The target is an alpha/beta fold hydrolase from Streptomyces.

Target sequence: MRQMLECLIDEKLDTDPDKRERHVLEHARAELTAGQQAQGSGDVARRLVNACTTLLALPGIRRAGQWASGRLMLGDLAQVTRYLARAEPDRDGRTLDERIRDRILAPLGDGRPAVVIAHSLGSVVALECLYHHSGSVPLLVTLGSPLGMRTVVRPRLRPQPPATPDCVERWLNYWDRDDLIAPRPWLERDMLPSSAGCLPESARVDSDGIWVHTATKYLAQASVAGPVVEALRREGETAST

Starting binder sequence: SDLEEEMAETEEKINKLAKKEKKELGVKGNRILFILDPKITKETLKGLEKFRKFLKKAMKELKEAEKS

Computed backbone of the complex, before any changes:
């Protein structure tokens, strides 16, 4: 958990932030350093939430995070970290990530075409599932995707190097500049094309408030709905050249 | 595990709603699958309601364009 926050801070520092943004990032790092001297698990958790709350001020001082929003950020990051740990085997030796993929893939099992809409951790699960999917996905939509985290997420994806799954005809990736879980907007720079040449197409959305990472905020964007309706209605379309 | 169960419960509930709404919209194309955060909240359902409204608007606009 701490390691993911440190890497997030470092990725943001690599973007050559302005003076205000550097101050916020340095303050969040100081919160994590204080956590290294923490006693007991409750004290560590509080300092991690404080660091997340501090990072929520990056969009602007007026958007300084509430402690509750820092807990939501930490919770979402913890879920991603837990999945990518490839740990927590059951009695049969199946790890948590394997069990999640098996249950999430089950609805696709008959191979009928599906539009897939995946948010946050769901986008990581969807990507890894779809590599092995033999059916058709005419549209993959990713919302607030952590797939752009080059130091803690991208190196842990399976398979390596990450690519657009061959079952995906079109991949739309929506990001909000203020969404700290999606720190890099252009997934097409981080993915190999599918065998048909498909790459993610990243587009910006703008939502209100302090914590914009939620599926609610992304699904409330009209620009997301149009391509989805078009993909849901397609029948008898000939293959593109 | 709690993460596995919460994701599966969320998927089941949301995709049942999505299937019902697709049928009510009269869309006979590709099916839709959501893979969202593990826990459904009032905020999650509010977002899906707004998305449903945008889907209806987009469908109406496409049908009107087809009449041209």
């Amino acid at each position: 958990m701490r390691q993911m926050l440190e890497c997030l801070i470092d990725e943001k520092l690599d973007t050559d932030p302005d003076k205000r943004e550097r101050h916020v990032l340095e303050h969040a790092r100081a919160e994590l350093t204080a956590g290294q001297q923490a006693q007991g698990s409750g004290d560590v958790a509080r300092r991690l939430v404080n660091a997340c709350t501090t990072l929520l001020a990056l969009p602007g001082i007026r958007r300084a995070g509430q402690w509750a929003s820092g807990r939501l950020m930490l919770g979402d990051l913890a879920q991603v970290t837990r999945y990518l740990a490839r740990a927590e085997p059951d009695r049969d030796g199946r790890t948590l990530d394997e069990r999640i993929r098996d249950r999430i893939l089950a609805p696709l099992g008959d191979g009928r075409p599906a539009v897939v809409i995946a948010h946050s951790l769901g986008s990581v699960v969807a990507l890894e599932c779809l590599y092995h999917h033999s059916g058709s996905v005419p549209l993959l939509v990713t919302l607030g995707s952590p797939l752009g985290m080059r130091t803690v997420v991208r190196p842990r994806l399976r398979p390596q190097p990450p690519a657009t799954p061959d079952c995906v005809e079109r991949w739309l990736n929506y990001w909000d500049r203020d969404d700290l879980i999606a720190p890099r907007p252009w997934l097409e720079r981080d993915m190999l094309p599918s065998s048909a040449g498909c790459l993610p197409e990243s587009a910006r959305v703008d939502s209100d408030g302090i914590w914009v990472h939620t599926a609610t905020k992304y699904l409330a964007q009209a620009s997301v709905a149009g391509p989805v309706v078009e993909a849901l209605r397609r029948e008898g379309e000939t293959a593109s050249t | 595990s709690d993460l596995e169960e919460e994701m599966a419960e969320t998927e089941e509930k949301i995709n049942k709603l999505a299937k019902k709404e697709k049928k009510e919209l009269g869309v006979k194309g590709n099916r839709i699958l959501f893979i969202l955060d593990p826990k459904i909240t009032k905020e999650t359902l509010k977002g899906l309601e707004k998305f449903r409204k945008f889907l209806k608007k987009a469908m109406k606009e496409l049908k009107e364009a087809e009449k041209s």

All structures and binding changes described here are computed predictions, not measurements.

The first variant, p.Met7Gln, replaces a methionine in the binder's first helix that rests against target Ile100 and Leu121. With this swap, the binder's predicted hold loosens sharply. No reliable bound arrangement emerges, so new contacts cannot be read, but a polar amide probably suits this greasy patch poorly.

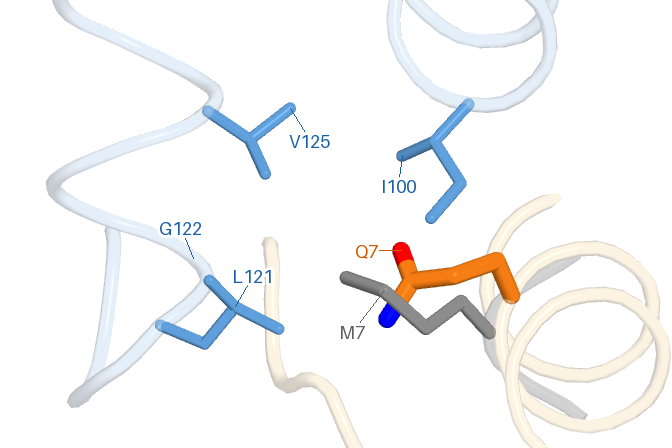
The p.Met7Gln swap, with the old side chain in gray, the new one in orange, and target Ile100, Leu121, Gly122 and Val125 in blue. The close-ups each come from a single predicted structure, whose polar contacts are dashed; a bond that most other predictions lack is treated as absent in the text.

In the same helix, p.Leu3Phe changes a leucine touching target Gln79, Arg82, Ile100 and Leu121. Modeling suggests that the binder loses affinity. The ring keeps those partners and adds target Leu96, but binder Glu4 and Met7 lose contact with target Ile100 and Leu121, respectively. The extra bulk may displace its neighbors.

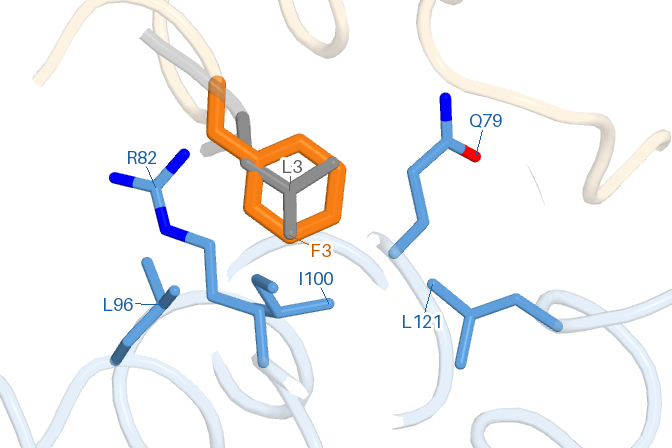
The p.Leu3Phe swap among target Gln79, Arg82, Leu96, Ile100 and Leu121.

Farther along, p.Glu11Asn replaces a glutamate lying against target Ile104. The swap is predicted to improve binding, and this variant becomes the running best. Asparagine only grazes Ile104, and binder Met7 loses target Leu121, so added packing is not the explanation. Removing a charge beside a hydrophobic surface may be what helps.

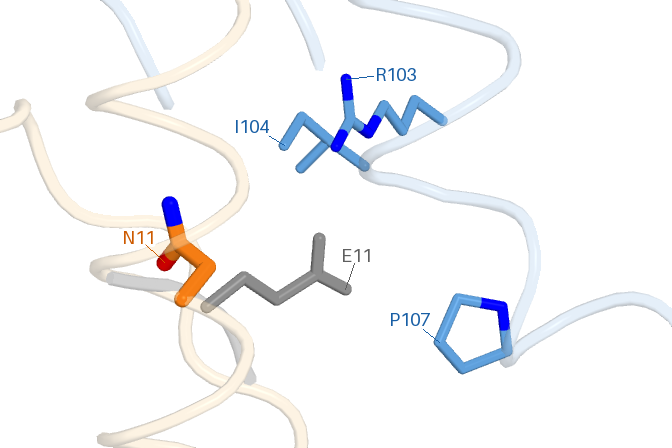
The p.Glu11Asn swap with target Arg103, Ile104 and Pro107.

On the binder's strand, p.Phe34Tyr adds a hydroxyl to a ring that contacts target Ile117 and Leu219. Swap it in and the design ends up a stronger predicted binder, so Tyr34 is carried forward with Asn11. The tyrosine keeps Ile117 but leaves Leu219, while target Val228 trades binder Phe51 for Ile32. These rearrangements do not clearly explain the gain.

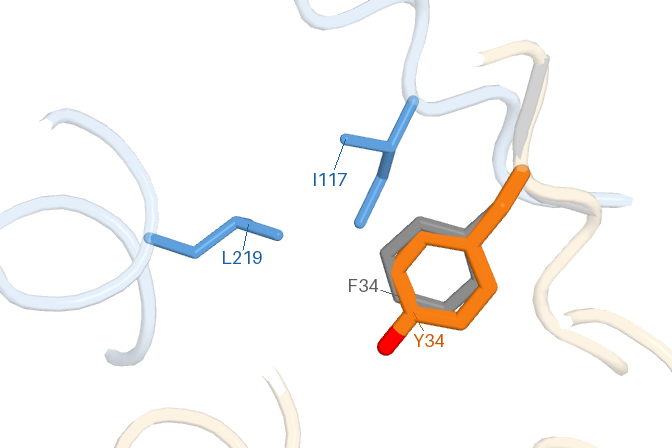
The p.Phe34Tyr swap beside target Ile117 and Leu219.

In the second helix, p.Gly47Ala adds a methyl group where the binder only brushes target Thr216 and Leu219. With it, the modeled hold loosens. Alanine settles against Thr216, but the backbone of binder Glu43 and Thr44 no longer hydrogen-bonds to that residue. Glycine probably allows the close approach those bonds need.

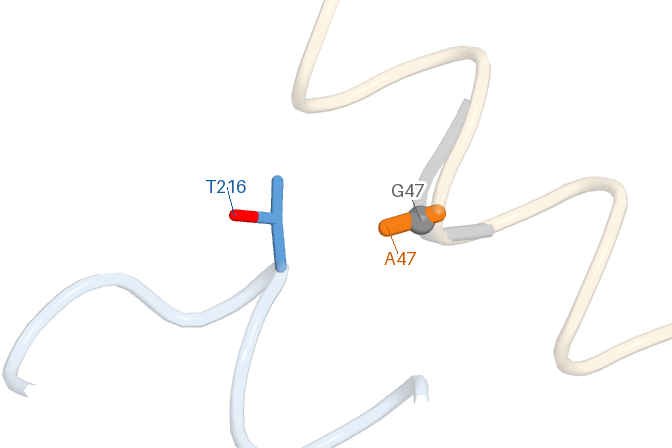
The p.Gly47Ala swap next to target Thr216.

The variant p.Ile32Lys changes a strand residue nestled against target Ile117, Val228 and Leu232. Modeling suggests a loss of affinity. Lysine instead forms a salt bridge with target Asp110, hydrogen-bonds to the Pro107 backbone, and pairs its own backbone with Pro113 and Val115. These are binder Arg31's partners in the starting design, suggesting that the strand slips to keep the new charge out of a hydrophobic site.

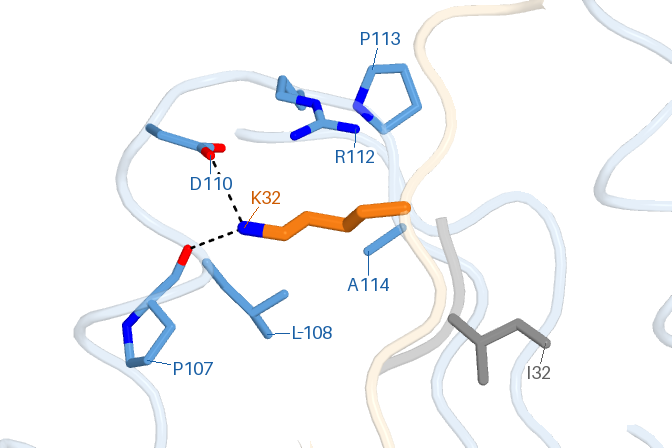
The p.Ile32Lys swap, with the old binder laid onto the new pose, near target Pro107, Asp110, Arg112 and Pro113.

Also on the strand, p.Ile35Phe replaces an isoleucine surrounded by target Ile104, Leu105, Val116, Ala118, Gly122 and Ala126. It is expected to impair binding. The backbone pairing survives, but the ring exchanges target Leu105 for Leu108, and binder Ile32 loses target Val228. The pocket seems better shaped for a branched aliphatic side chain.

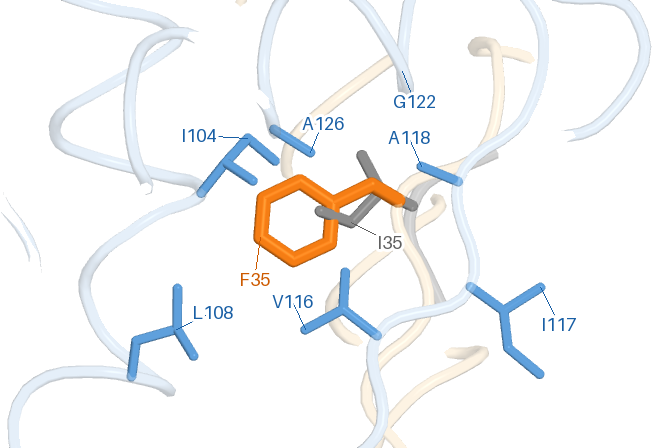
The p.Ile35Phe swap amid target Ile104, Leu108, Val116, Ala118, Gly122 and Ala126.

The variant p.Arg31Lys + p.Leu33Phe alters two strand positions. Binder Arg31 pairs with target Asp110 and hydrogen-bonds to the backbone of Pro107 and Arg112, while binder Leu33 leans on target Pro107 and Leu108. Swap in both and predicted binding is about that of the running best, which stays. Lysine gives up the salt bridge but bonds to the target's Leu108 backbone, and phenylalanine keeps the leucine's contacts. The swaps may each be tolerated or may offset one another.

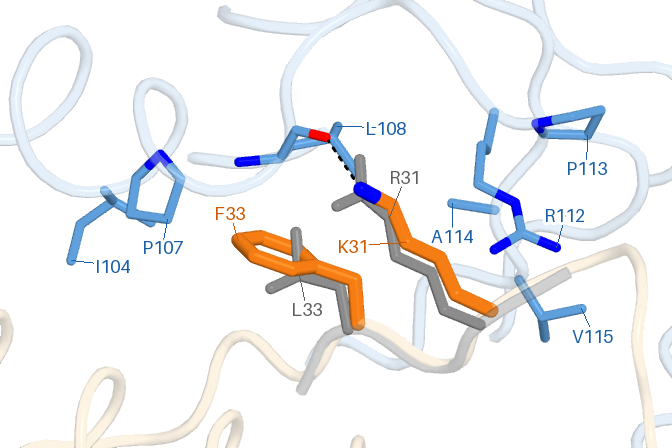
The p.Arg31Lys + p.Leu33Phe swaps with target Pro107, Leu108, Pro113, Ala114 and Val115.

In p.Val27Ile + p.Glu61Lys, one swap enlarges a loop valine touching target Leu232, and the other reverses a second-helix charge that has no lasting target contact. With both, the computed hold tightens, and the pair joins the running best. Ile27 reaches target Arg233 as well as Leu232, binder Phe51 regains target Val228, and Lys61 finds no steady partner. Fuller loop packing is plausible, but so is a charge effect, and neither swap is tested alone.

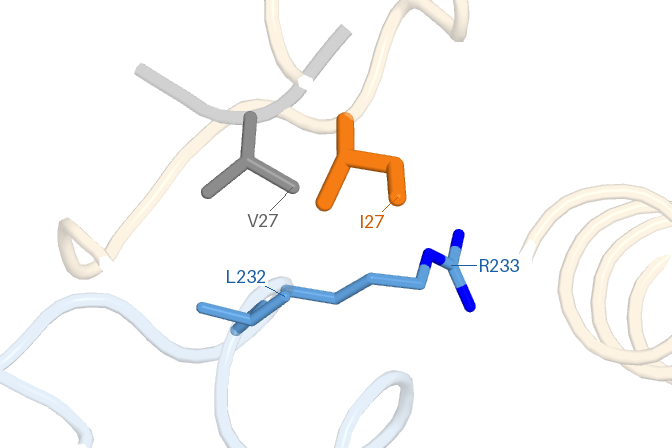
The p.Val27Ile swap beside target Leu232 and Arg233.

The variant p.Arg31Val + p.Ile32Lys replaces both the arginine paired with target Asp110 and the isoleucine against target Ile117 and Leu232. Modeling suggests that affinity falls. Valine lies against target Pro113, Leu232 and Glu235, while lysine takes over Asp110. Binder Asn30 loses its bonds to target Ala231 and Leu232, so the salt bridge appears to be restored at the loop's expense.

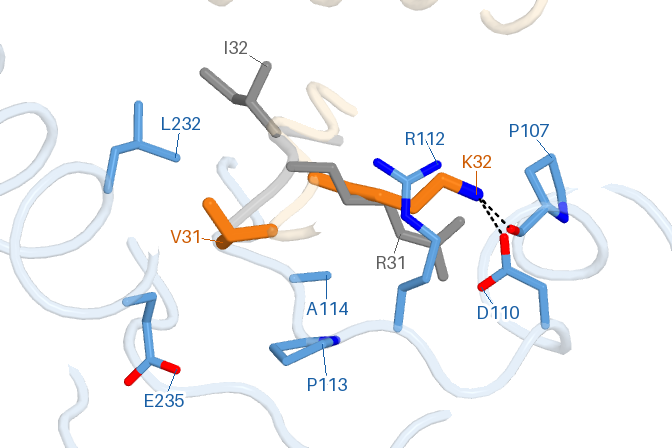
The p.Arg31Val + p.Ile32Lys swaps with target Asp110, Arg112, Pro113, Leu232 and Glu235.

Just before the strand, p.Asn30Asp changes a loop residue that hydrogen-bonds to the target backbone at Ala231, Leu232 and Arg234. It is predicted to impair binding severely. Aspartate merely skims target Arg112, Pro113 and Ala114, and binder Arg31 loses its salt bridge. Unlike an amide, a carboxylate cannot donate hydrogen bonds to backbone carbonyls, which likely unseats the loop.

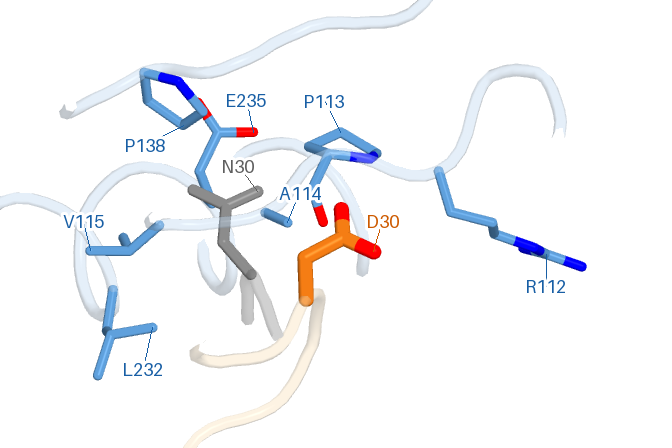
The p.Asn30Asp swap near target Arg112, Pro113, Ala114 and Leu232.

On its own, p.Arg31Val removes the side chain that links the strand to target Pro107, Asp110 and Arg112. Swap it in and the design ends up a weaker predicted binder. Valine again sits by target Pro113, Leu232 and Glu235, and binder Asn30 again lets go of target Ala231 and Leu232. A long, positive side chain here probably helps keep the strand aligned.

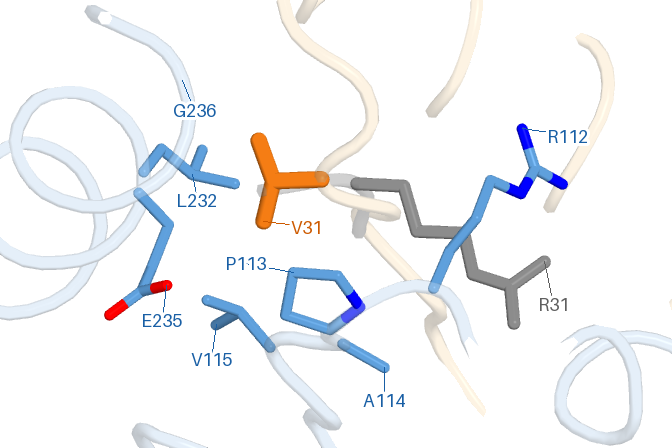
The p.Arg31Val swap with target Arg112, Pro113, Leu232 and Glu235.

The variant p.Arg31Val + p.Gly47Ala changes the partner of target Asp110 together with the glycine near target Thr216. With the pair, the predicted hold loosens. Valine makes the same contacts as before, alanine meets Thr216, and the binder shifts on the target. Each swap is unfavorable alone, and neither appears to rescue the other.

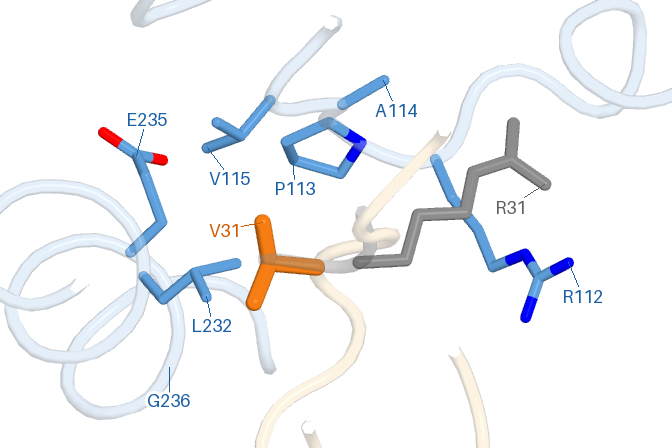
The p.Arg31Val swap in this paired variant, with target Pro113, Leu232 and Glu235.

Back in the loop, p.Lys28Asp reverses the charge of a residue in only glancing contact with target Leu232 and Arg233. Modeling suggests that the binder loses affinity. Aspartate scarcely reaches target Gly236, while binder Ile27 and Leu62 lose target Arg233 and Glu230, respectively. The cost may be indirect, through the shape of the loop.

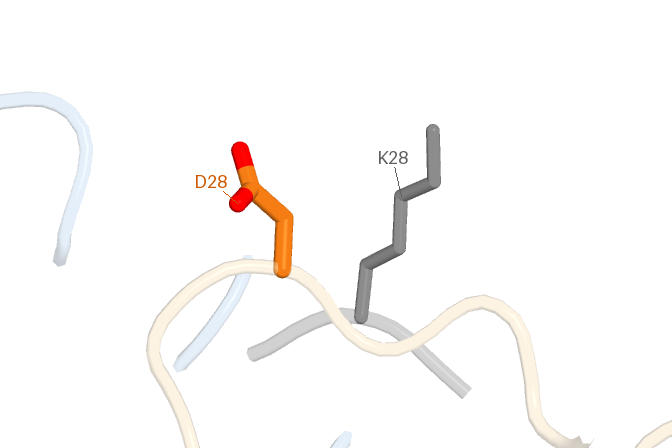
The p.Lys28Asp swap, with no target residue close enough to be drawn.

The swap p.Ile32Lys returns, now with Ile27 and Lys61 present, replacing the isoleucine against target Ile117 and Leu232. It is expected to impair binding here too. Lysine again turns to target Asp110, and binder Asn30 loses its bonds to target Ala231 and Leu232, supporting the idea that position 32 needs to be hydrophobic.

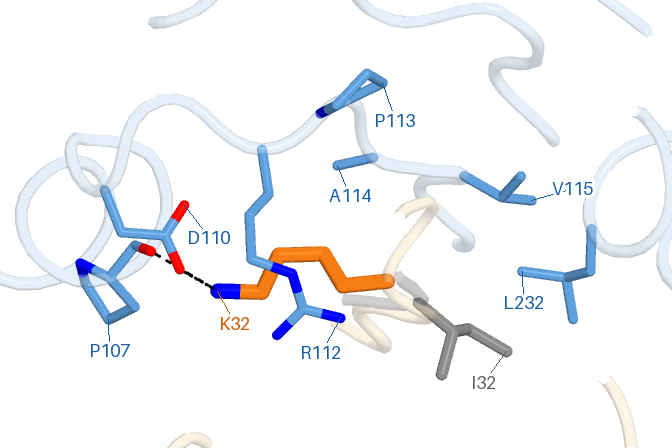
The p.Ile32Lys swap with target Pro107, Asp110, Arg112 and Leu232.

In the first helix, p.Glu4Gln neutralizes a glutamate that forms salt bridges with target Arg99 and Arg103 and touches Ile100. Swap it in and the design is expected to bind much like the running best, which is retained. Glutamine still rests on Arg99 and Ile100, and a new salt bridge from binder Glu12 to target Arg103 may offset those lost.

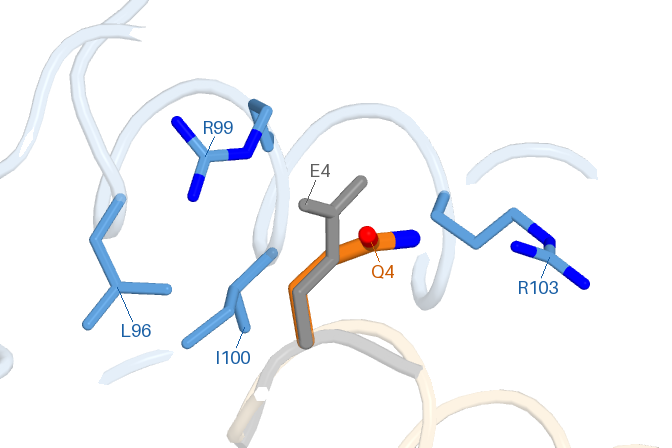
The p.Glu4Gln swap beside target Leu96, Arg99, Ile100 and Arg103.

The best design overall carries p.Glu11Asn + p.Val27Ile + p.Phe34Tyr + p.Glu61Lys. It is predicted to bind far better than the starting design, with a confidently modeled interface.

Final binder sequence: SDLEEEMAETNEKINKLAKKEKKELGIKGNRILYILDPKITKETLKGLEKFRKFLKKAMKKLKEAEKS

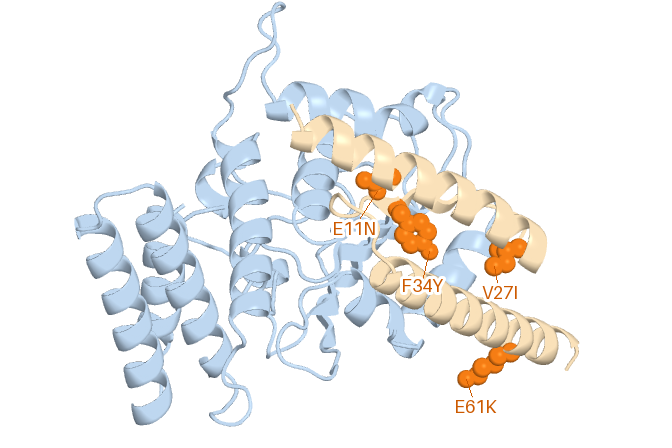
The whole final complex, with the target in pale blue, the binder in pale orange, and side chains that differ from the start as orange spheres.

The predictions favor a binder whose strand pairs with the target backbone at Val115, Ile117 and His119. In and beside that strand, they favor a hydrogen-bond-donating amide at binder position 30, a long positive side chain at 31, isoleucine at 32 and 35, a hydrophobic residue at 33 and tyrosine at 34. Lysine is preferred to aspartate at 28, and Ile27 and Lys61 are supported only as a pair.

In the first helix, the favored design covers target Ile100, Ile104 and Leu121 with Leu3 and Met7 and has a neutral asparagine at 11, while the charge at 4 appears dispensable. In the second, Gly47 leaves room for target Thr216. Binder Phe51, Phe54, Leu55 and Met59 supply hydrophobic packing, though no variant tests them.

The largest predicted penalties come from glutamine at 7 and aspartate at 30. The predictions also argue against phenylalanine at 3 or 35, valine at 31, lysine at 32 and alanine at 47, each of which makes new contacts while its neighbors lose theirs.